Binding a site made largely of loops poses a chemical problem: exposed nonpolar side chains must be covered without stranding the charges and backbone groups among them. The site studied here lay on a bacterial HIT domain-containing protein, and the binder was an 85-residue minibinder. Nothing was measured: all structures and effects on binding came from computational prediction.

Target sequence: MDNCIFCKIVNKEIPGKIIYEDDICLAFLDLSQTTDGHTLLIPKKHFKNVLETENATLSHMIIVAKDLANKIVKKTGAKGCHILTNANEAAGQTVPHFHIHIIPRFNESDSISINFTDRSKETDLDEIAHKILS

Starting binder: QRRFPKNPRERQRIIRIIATYAASIFEFYKDDLKKPAEALAALFDSFGFEAEDGLYVLRDFYKERGEDRYAEAVEEVIEYRRRQQ

This is the structural model for those sequences.
Amino acid sequence: MDNCIFCKIVNKEIPGKIIYEDDICLAFLDLSQTTDGHTLLIPKKHFKNVLETENATLSHMIIVAKDLANKIVKKTGAKGCHILTNANEAAGQTVPHFHIHIIPRFNESDSISINFTDRSKETDLDEIAHKILS
Amino acid sequence: QRRFPKNPRERQRIIRIIATYAASIFEFYKDDLKKPAEALAALFDSFGFEAEDGLYVLRDFYKERGEDRYAEAVEEVIEYRRRQQ
Repeated sequence: MDNCIFCKIVNKEIPGKIIYEDDICLAFLDLSQTTDGHTLLIPKKHFKNVLETENATLSHMIIVAKDLANKIVKKTGAKGCHILTNANEAAGQTVPHFHIHIIPRFNESDSISINFTDRSKETDLDEIAHKILS
Repeated sequence: QRRFPKNPRERQRIIRIIATYAASIFEFYKDDLKKPAEALAALFDSFGFEAEDGLYVLRDFYKERGEDRYAEAVEEVIEYRRRQQ
């Protein structure tokens, strides 16, 4: 897609701090640096999000993400990381080009917080499973 | 369509993003005018804007925030583009 900012980074029209590149994908530092080492891994071909990405590309990229995350965690001194991707606006996707975030974590005082509400008493697992499996 | 949004909140959000990437472009391509000019044009195009109008908005944004170094860098790109016409 010609107007996609990530496609322009792949094409070197807009610069990025690239830390990995192969024939299929490219990784560059996110400008926000939510934590030091926050990295975006993107396919060179344009896919909207993980749900629309070709299997061969996904298979390659998850292995690259694992290898990059290990290196980043080690080199930054992080204690762990998130490897995550957001699909569609409801999940917070803002750039419609598939990207995997690698976000190093150092401690509970990091600049990132994830909150999950426990709704187990309000739900029926059998009903939910049936909807998915039908 | 190459217009900045009329909604003030949305316009400010977009120009802040552009300014962040633009600052990175200037730091990446120190002592060059052609590469920053091309990268900024590509950046504005990513948001659907023409560089001609976008550069003036970006310059004014940097001036308002006291980032005179980047405002001057944008001015140099504006002058560079004029000489290329």

In the starting model, binder helix 1 and the loop after it lay against target Ile5, Pro15, Lys17 and Leu31, while helix 2 met target Asn3, Ile5, Lys8 and Ile14. Each mutant was made from, and compared with, the best design so far, termed the template. All substitutions were in the binder.

## Mutant 1

Tyr21 to Trp with Ser24 to Tyr yielded a binder predicted to grip the target more firmly than the starting design. Both positions lay on helix 1. Trp21 kept the tyrosine's contacts with target Ile5 and Leu31 and added Ile9 and Ile14. Tyr24 reached beyond target Leu31 to Pro15 and Gly16, and hydrogen-bonded to the Lys17 backbone. The larger rings probably buried more nonpolar surface, although their contributions were not separated. This mutant became the template.

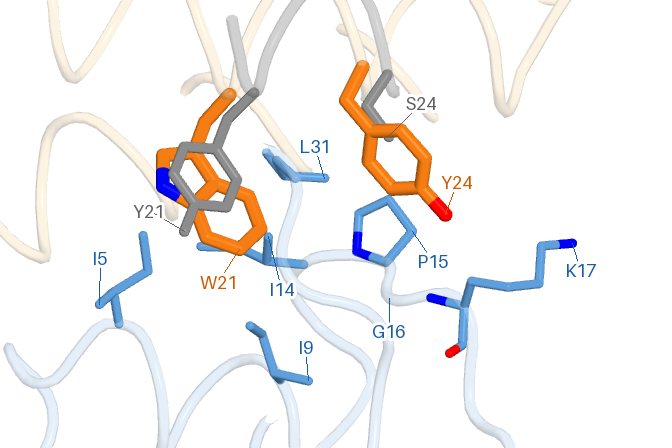
Tyr21 to Trp and Ser24 to Tyr near target Ile5, Ile9, Ile14, Pro15, Lys17 and Leu31, with old side chains gray, new ones orange and target residues blue. Here and below, any dashes link polar atoms that lie close in one sampled model; the text follows the consensus of the predictions, so the two can differ.

## Mutant 2

The predicted outcome of Phe28 to Leu with Ser46 to Arg was a large loss of binding. In the template, binder Phe28 (helix 1) rested on target Pro15, and Ser46 (helix 2) on target Ile5 and Lys8. The mutant could not be placed reliably. Arginine may have been too long, and unfavorably charged, beside that lysine.

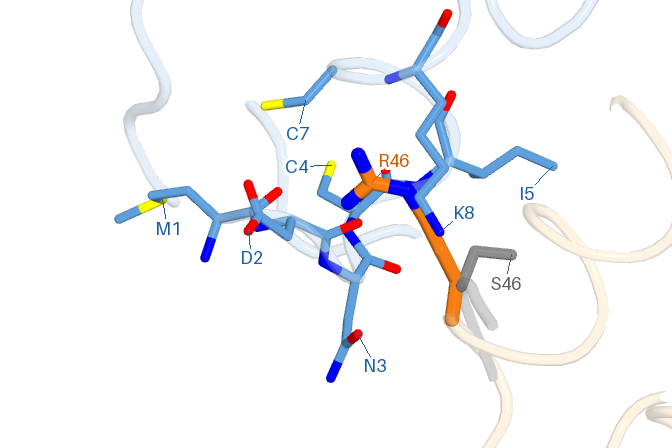
Ser46 to Arg, overlaid on the template pose, near target Asn3, Cys4, Ile5 and Lys8.

## Mutant 3

The mutant combining Phe28 to Gln, Tyr29 to Asp, Ala42 to Gly and Ser46 to Leu was expected to bind far less avidly than the template. Its position was uncertain. Polar groups replaced two rings that had covered target Pro15, and helix 2 lost the Ala42 methyl beside target Ile14 while gaining bulk at 46.

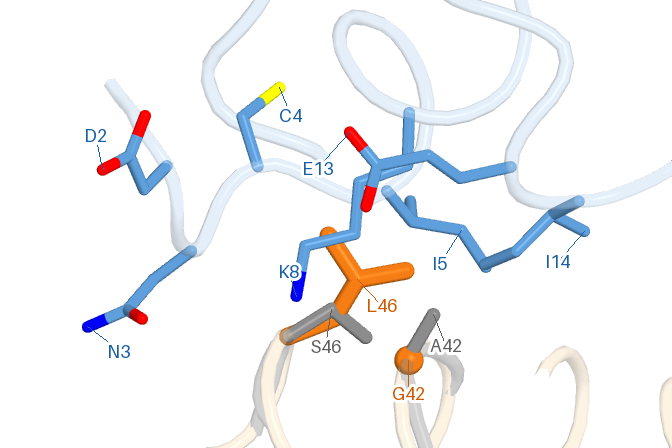
Ser46 to Leu and Ala42 to Gly, overlaid on the template pose, near target Ile5, Lys8 and Ile14.

## Mutant 4

For the Ser46 to Arg and Phe47 to Ala variant, the modelled interface bound much worse. No dependable complex emerged. Binder Phe47 had made no steady target contact, so suspicion again fell on arginine beside target Lys8, although losing the ring could have destabilized the binder.

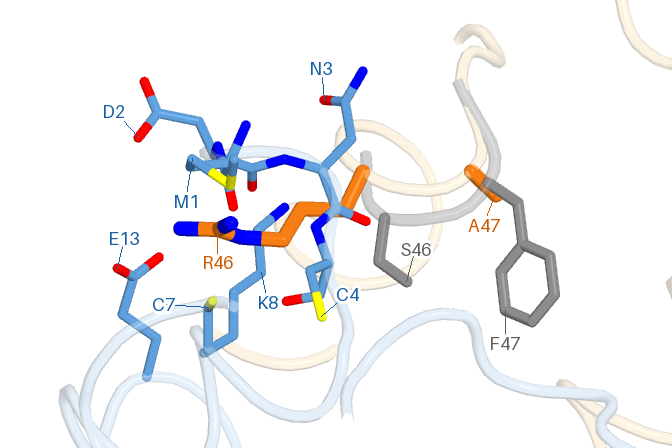
Ser46 to Arg and Phe47 to Ala, overlaid on the template pose, near target Asn3, Cys4 and Lys8.

## Mutant 5

When Ala42 to Trp and Ser46 to Leu were applied, predicted binding weakened sharply. The docking geometry was unresolved. Binder Ala42 had touched target Ile14 and formed a backbone hydrogen bond with Lys8, suggesting that helix 2 lay too close to accommodate such bulk.

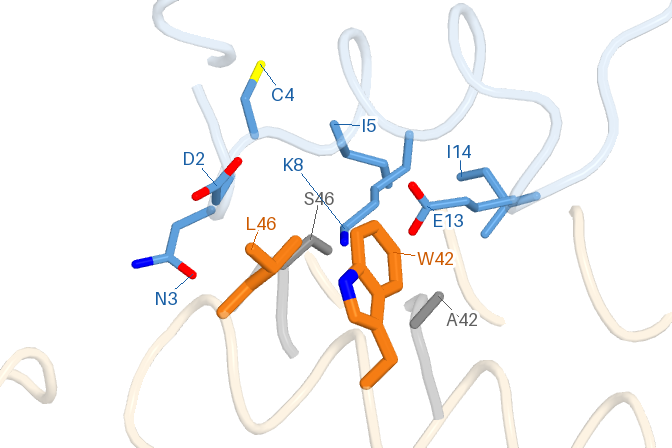
Ala42 to Trp and Ser46 to Leu near target Ile5, Lys8 and Ile14.

## Mutant 6

With Thr20 to Glu, Tyr29 to Val, Asp45 to Thr and Ser46 to Thr, engagement was predicted to be severely impaired. No trustworthy arrangement was found. Threonine could not reproduce the salt bridge from binder Asp45 to target Lys8, and valine offered less cover for target Pro15, but neither effect was isolated.

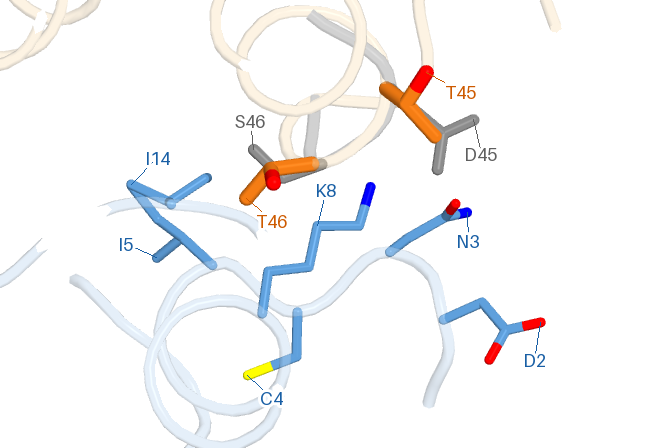
Ser46 to Thr and Asp45 to Thr, overlaid on the template pose, near target Asn3, Ile5 and Lys8.

## Mutant 7

Tyr29 to Gly with Ala42 to Ile gave a far weaker predicted grip. The binding mode was undefined. Glycine removed the loop side chain that had met target Pro15, while branched isoleucine may have crowded target Ile14.

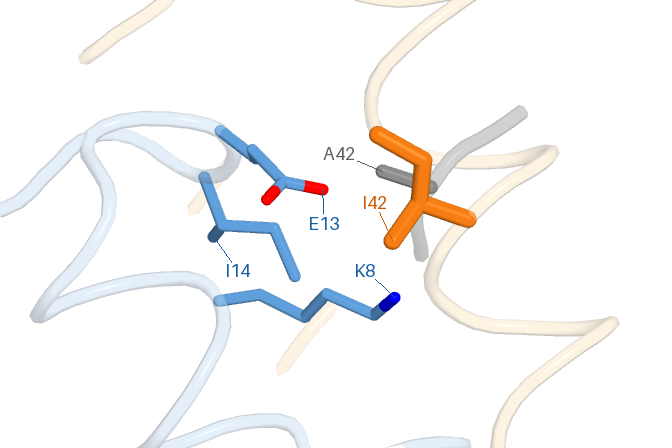
Ala42 to Ile near target Lys8, Glu13 and Ile14.

## Mutant 8

The computed outcome of Tyr24 to Asp, Phe28 to Ile, Ala39 to Val and Leu43 to Ala was a large loss of binding. The complex could not be modelled with confidence. Both helix 1 substitutions removed rings from target Pro15. On helix 2, position 43 shrank beside target Ile14, and position 39, previously only grazing the target, grew.

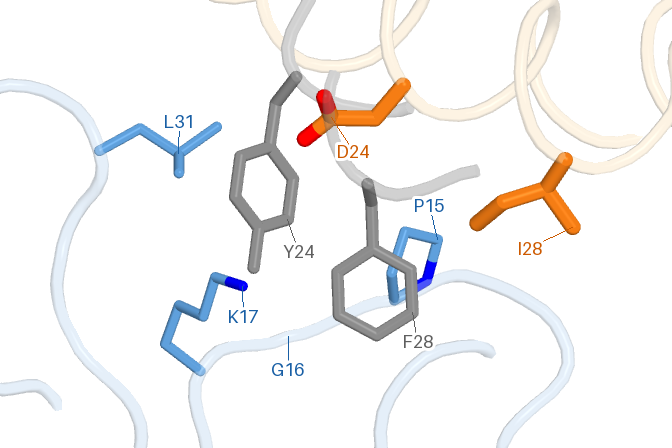
Tyr24 to Asp and Phe28 to Ile near target Pro15, Gly16, Lys17 and Leu31.

## Mutant 9

The Phe4 to Arg and Ser46 to Ala mutant was expected to bind more avidly than the template. Binder position 4, in a loop, made no steady contact before or after. Ala46, like serine, touched target Ile5 and Lys8. Binder Phe47 now reached target Ile5 and Asp45 packed against Lys8, although the Ala42 backbone hydrogen bond disappeared. A small, nonpolar, helix-favoring residue plausibly seated helix 2 better, but Arg4 may have contributed. Both substitutions were carried forward.

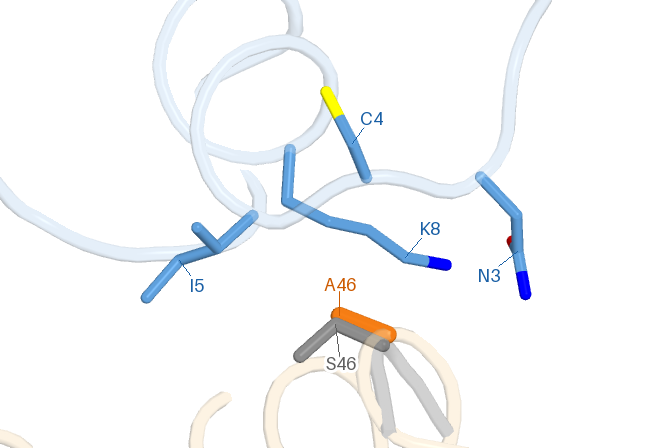
Ser46 to Ala near target Asn3, Cys4, Ile5 and Lys8.

## Mutant 10

For the variant with Tyr24 to Asn, Phe28 to Leu, Tyr29 to Gln and Asp45 to Asn, the modelled interface bound much worse. Asn24 kept target Leu31 but lost Pro15 and the Lys17 hydrogen bond, and neutral Asn45 lost the Lys8 salt bridge. Leu28 and Gln29 still touched target Pro15. Binder Trp21 shifted from target Ile14 and Leu31 to Phe6, suggesting that the whole interface had slipped.

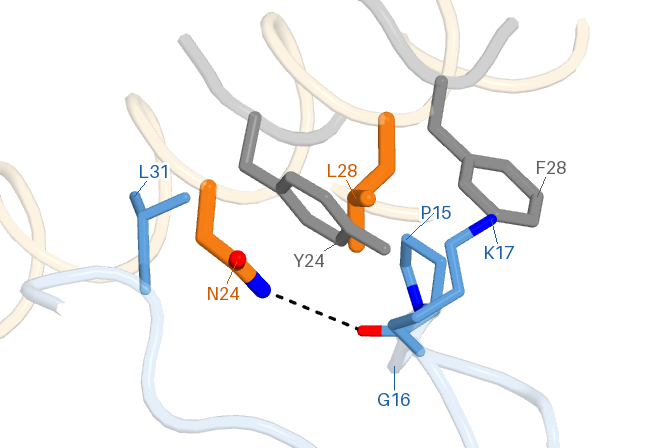
Tyr24 to Asn and Phe28 to Leu near target Pro15, Gly16, Lys17 and Leu31.

## Mutant 11

When Asn7 to Asp and Phe28 to Val were applied, predicted binding weakened greatly. Binder loop position 7 made no steady contact either way, and Val28 kept target Pro15 while adding Lys17. However, binder Trp21 left target Ile14 and Leu31, and Tyr24 left Pro15. Local contacts did not explain this rearrangement.

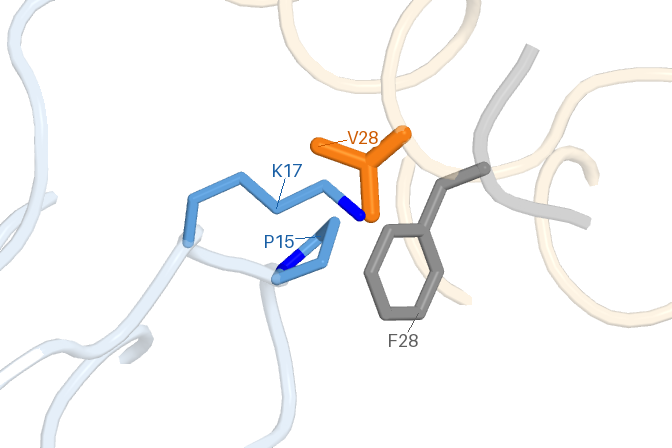
Phe28 to Val near target Pro15 and Lys17.

## Mutant 12

With Ala42 to Arg and Phe47 to Leu, engagement was predicted to be heavily impaired. The binder found no reliable placement. Ala42 had fitted against target Glu13 and Ile14, and Phe47 against Ile5. Although arginine could in principle pair with that glutamate, its bulk probably did not fit.

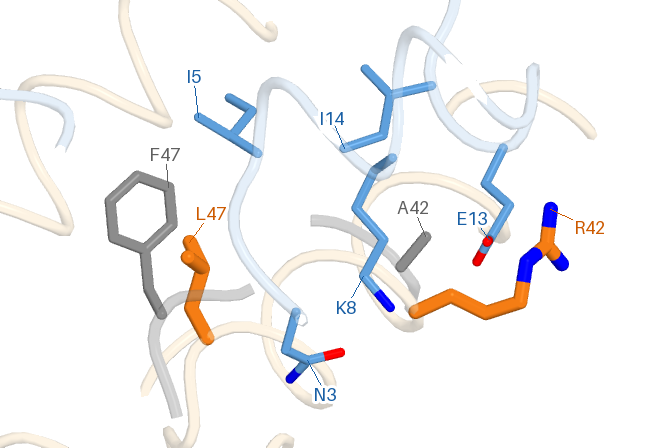
Ala42 to Arg and Phe47 to Leu, overlaid on the template pose, near target Ile5, Lys8, Glu13 and Ile14.

## Mutant 13

Tyr24 to Phe with Phe28 to Val yielded a binder predicted to grip about as firmly as the template, which was retained. Phe24 lost the hydrogen bond to target Lys17 but covered Pro15, Gly16 and Leu31, implying that the ring mattered more than its hydroxyl. Val28 still met target Pro15, so valine alone could not readily explain mutant 11.

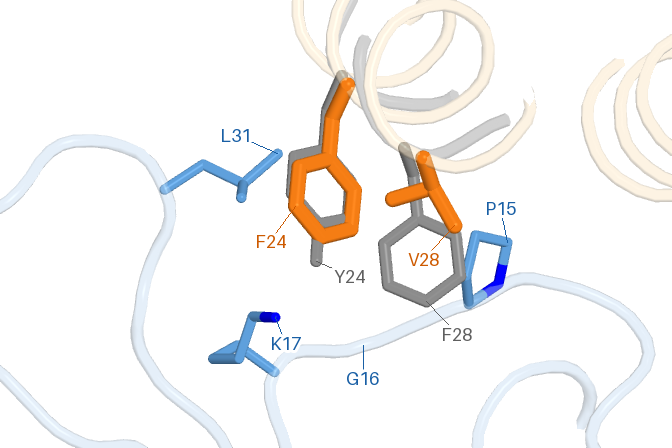
Tyr24 to Phe and Phe28 to Val near target Pro15, Gly16, Lys17 and Leu31.

## Mutant 14

The predicted outcome of Arg16 to Glu, Thr20 to Lys, Phe47 to Tyr and Tyr56 to Lys was a gain in binding. On helix 1, Thr20 had only brushed target Leu31, whereas Lys20 packed against it and hydrogen-bonded to Ser32, as suits a long chain with a polar tip. Tyr47 kept the contact with target Ile5, and binder positions 16 and 56 still made no steady contact. Lys20 was thus a plausible but unproven source of the gain. All four substitutions entered the template.

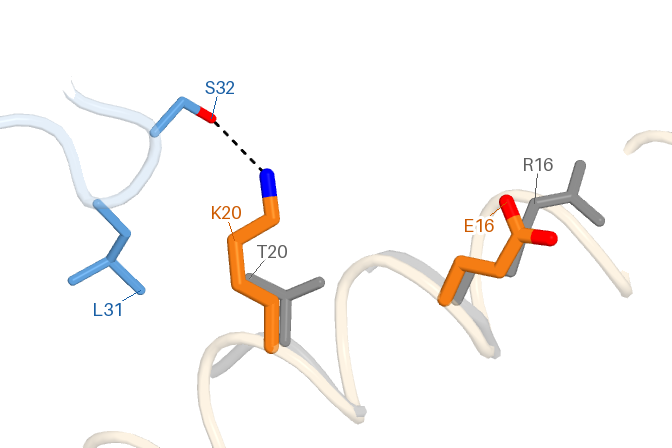
Thr20 to Lys and Arg16 to Glu, with target Leu31 and Ser32.

## Mutant 15

The Asn7 to Asp and Glu72 to Arg mutant was expected to bind much as the template did, and was not adopted. Neither the binder loop position nor the helix 4 position held a target contact before or after. Asp7 alone was therefore also an unconvincing explanation for mutant 11.

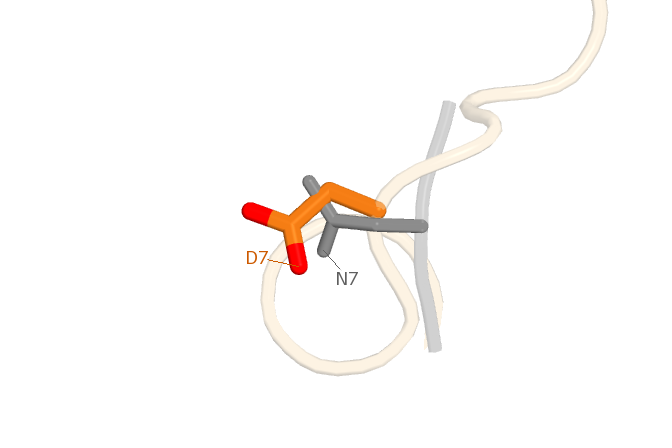
Asn7 to Asp, with no target residue close enough to be drawn.

## Mutant 16

For the Trp21 to Leu and Asp45 to Thr variant, predicted binding was much worse. Its orientation on the target was uncertain. Binder Trp21 had spanned target Ile5, Ile9, Ile14, Phe28 and Leu31, a patch probably too broad for leucine. The charge pairing with target Lys8 was removed simultaneously, so either change could have been responsible.

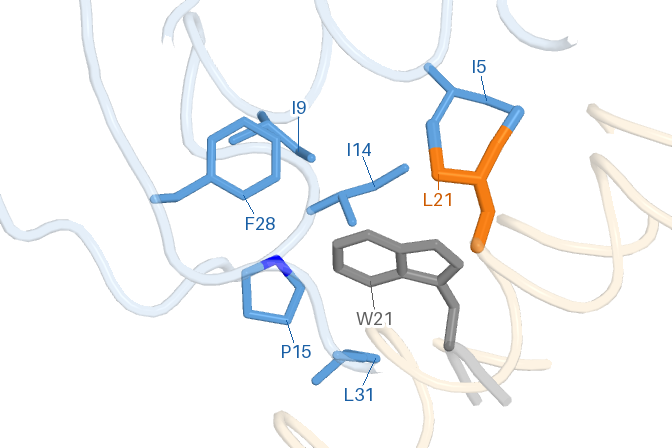
Trp21 to Leu near target Ile5, Ile9, Ile14, Phe28 and Leu31.

## Mutant 17

When Tyr24 to Glu and Ala42 to Gly were applied, computed binding weakened drastically. No credible pose resulted. A carboxylate was probably a poor substitute for the ring over target Pro15 and Leu31, while glycine removed the methyl beside target Lys8 and Ile14 and may have loosened helix 2.

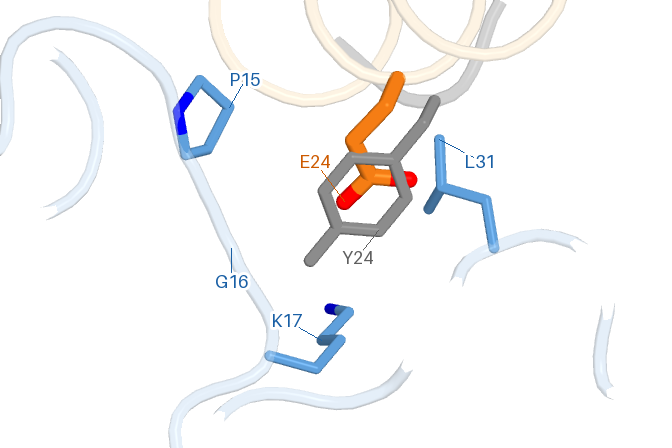
Tyr24 to Glu near target Pro15, Gly16, Lys17 and Leu31.

## Mutant 18

With Arg2 to Gly, Arg13 to Gln, Lys20 to Ile and Tyr47 to Phe, engagement was predicted to be impaired. Ile20 kept target Leu31 but lost the Ser32 hydrogen bond, consistent with a benefit from lysine's amine. Marginal arginine contacts with target Asn3 and Thr94 also vanished, while Phe47 still met Ile5.

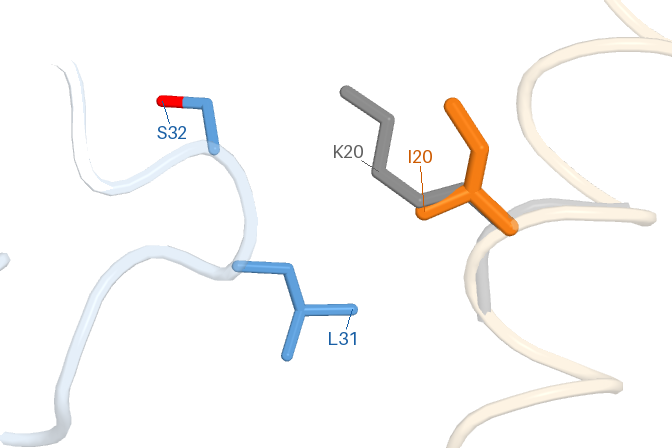
Lys20 to Ile near target Leu31 and Ser32.

## Mutant 19

Arg2 to Leu, Tyr24 to Ser, Phe28 to Leu and Tyr29 to Phe yielded a binder predicted to grip far less firmly. Leu2 merely skimmed target Thr94, and Leu28 and Phe29 kept Pro15. Ser24 lost target Pro15, Gly16 and Lys17 and only grazed Leu31, and the bond from binder Lys20 to target Ser32 disappeared. Removal of the ring at 24 seemed the likeliest cause.

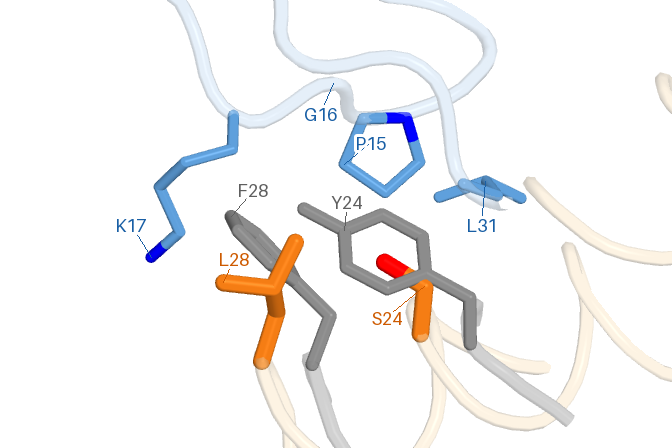
Tyr24 to Ser and Phe28 to Leu near target Pro15, Gly16, Lys17 and Leu31.

## Final design and preferences of the site

Mutant 14, which incorporated mutants 1 and 9, was the best design overall. Its interface was modelled with confidence, and it was predicted to bind far better than the starting design.

Final binder: QRRRPKNPRERQRIIEIIAKWAAYIFEFYKDDLKKPAEALAALFDAYGFEAEDGLKVLRDFYKERGEDRYAEAVEEVIEYRRRQQ

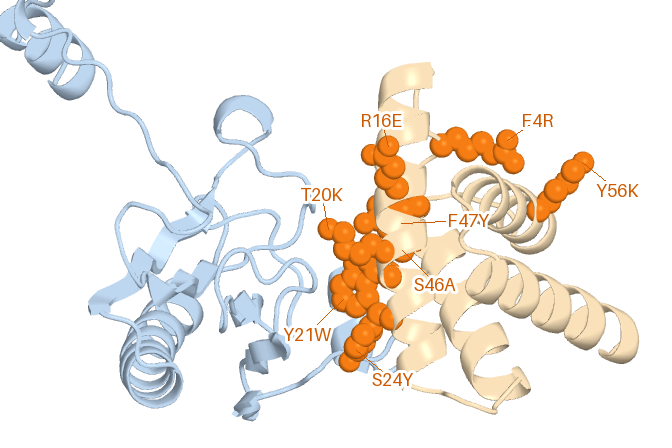
The whole final complex, with the target pale blue, the binder pale orange and side chains differing from the start as orange spheres.

Although substitutions were always tested in combination, the predictions favored broad aromatic side chains on helix 1: Trp21 over the target's Ile5, Ile9, Ile14, Phe28 and Leu31, and Tyr or Phe at 24 over Pro15 and Leu31. Binder Lys20 added a hydrogen bond to target Ser32. Binder Ile25, Phe28 and Tyr29 completed the cover of Pro15, with valine tolerated at 28 in only one of two settings.

On helix 2, the predictions favored alanine at 42 and 46, Asp45 opposite target Lys8, and Leu43 and an aromatic residue at 47 against the target's isoleucines. They disfavored designs with larger residues at 42 or 46, glycine at 42, a neutral residue at 45, or a nonaromatic residue at 21 or 24.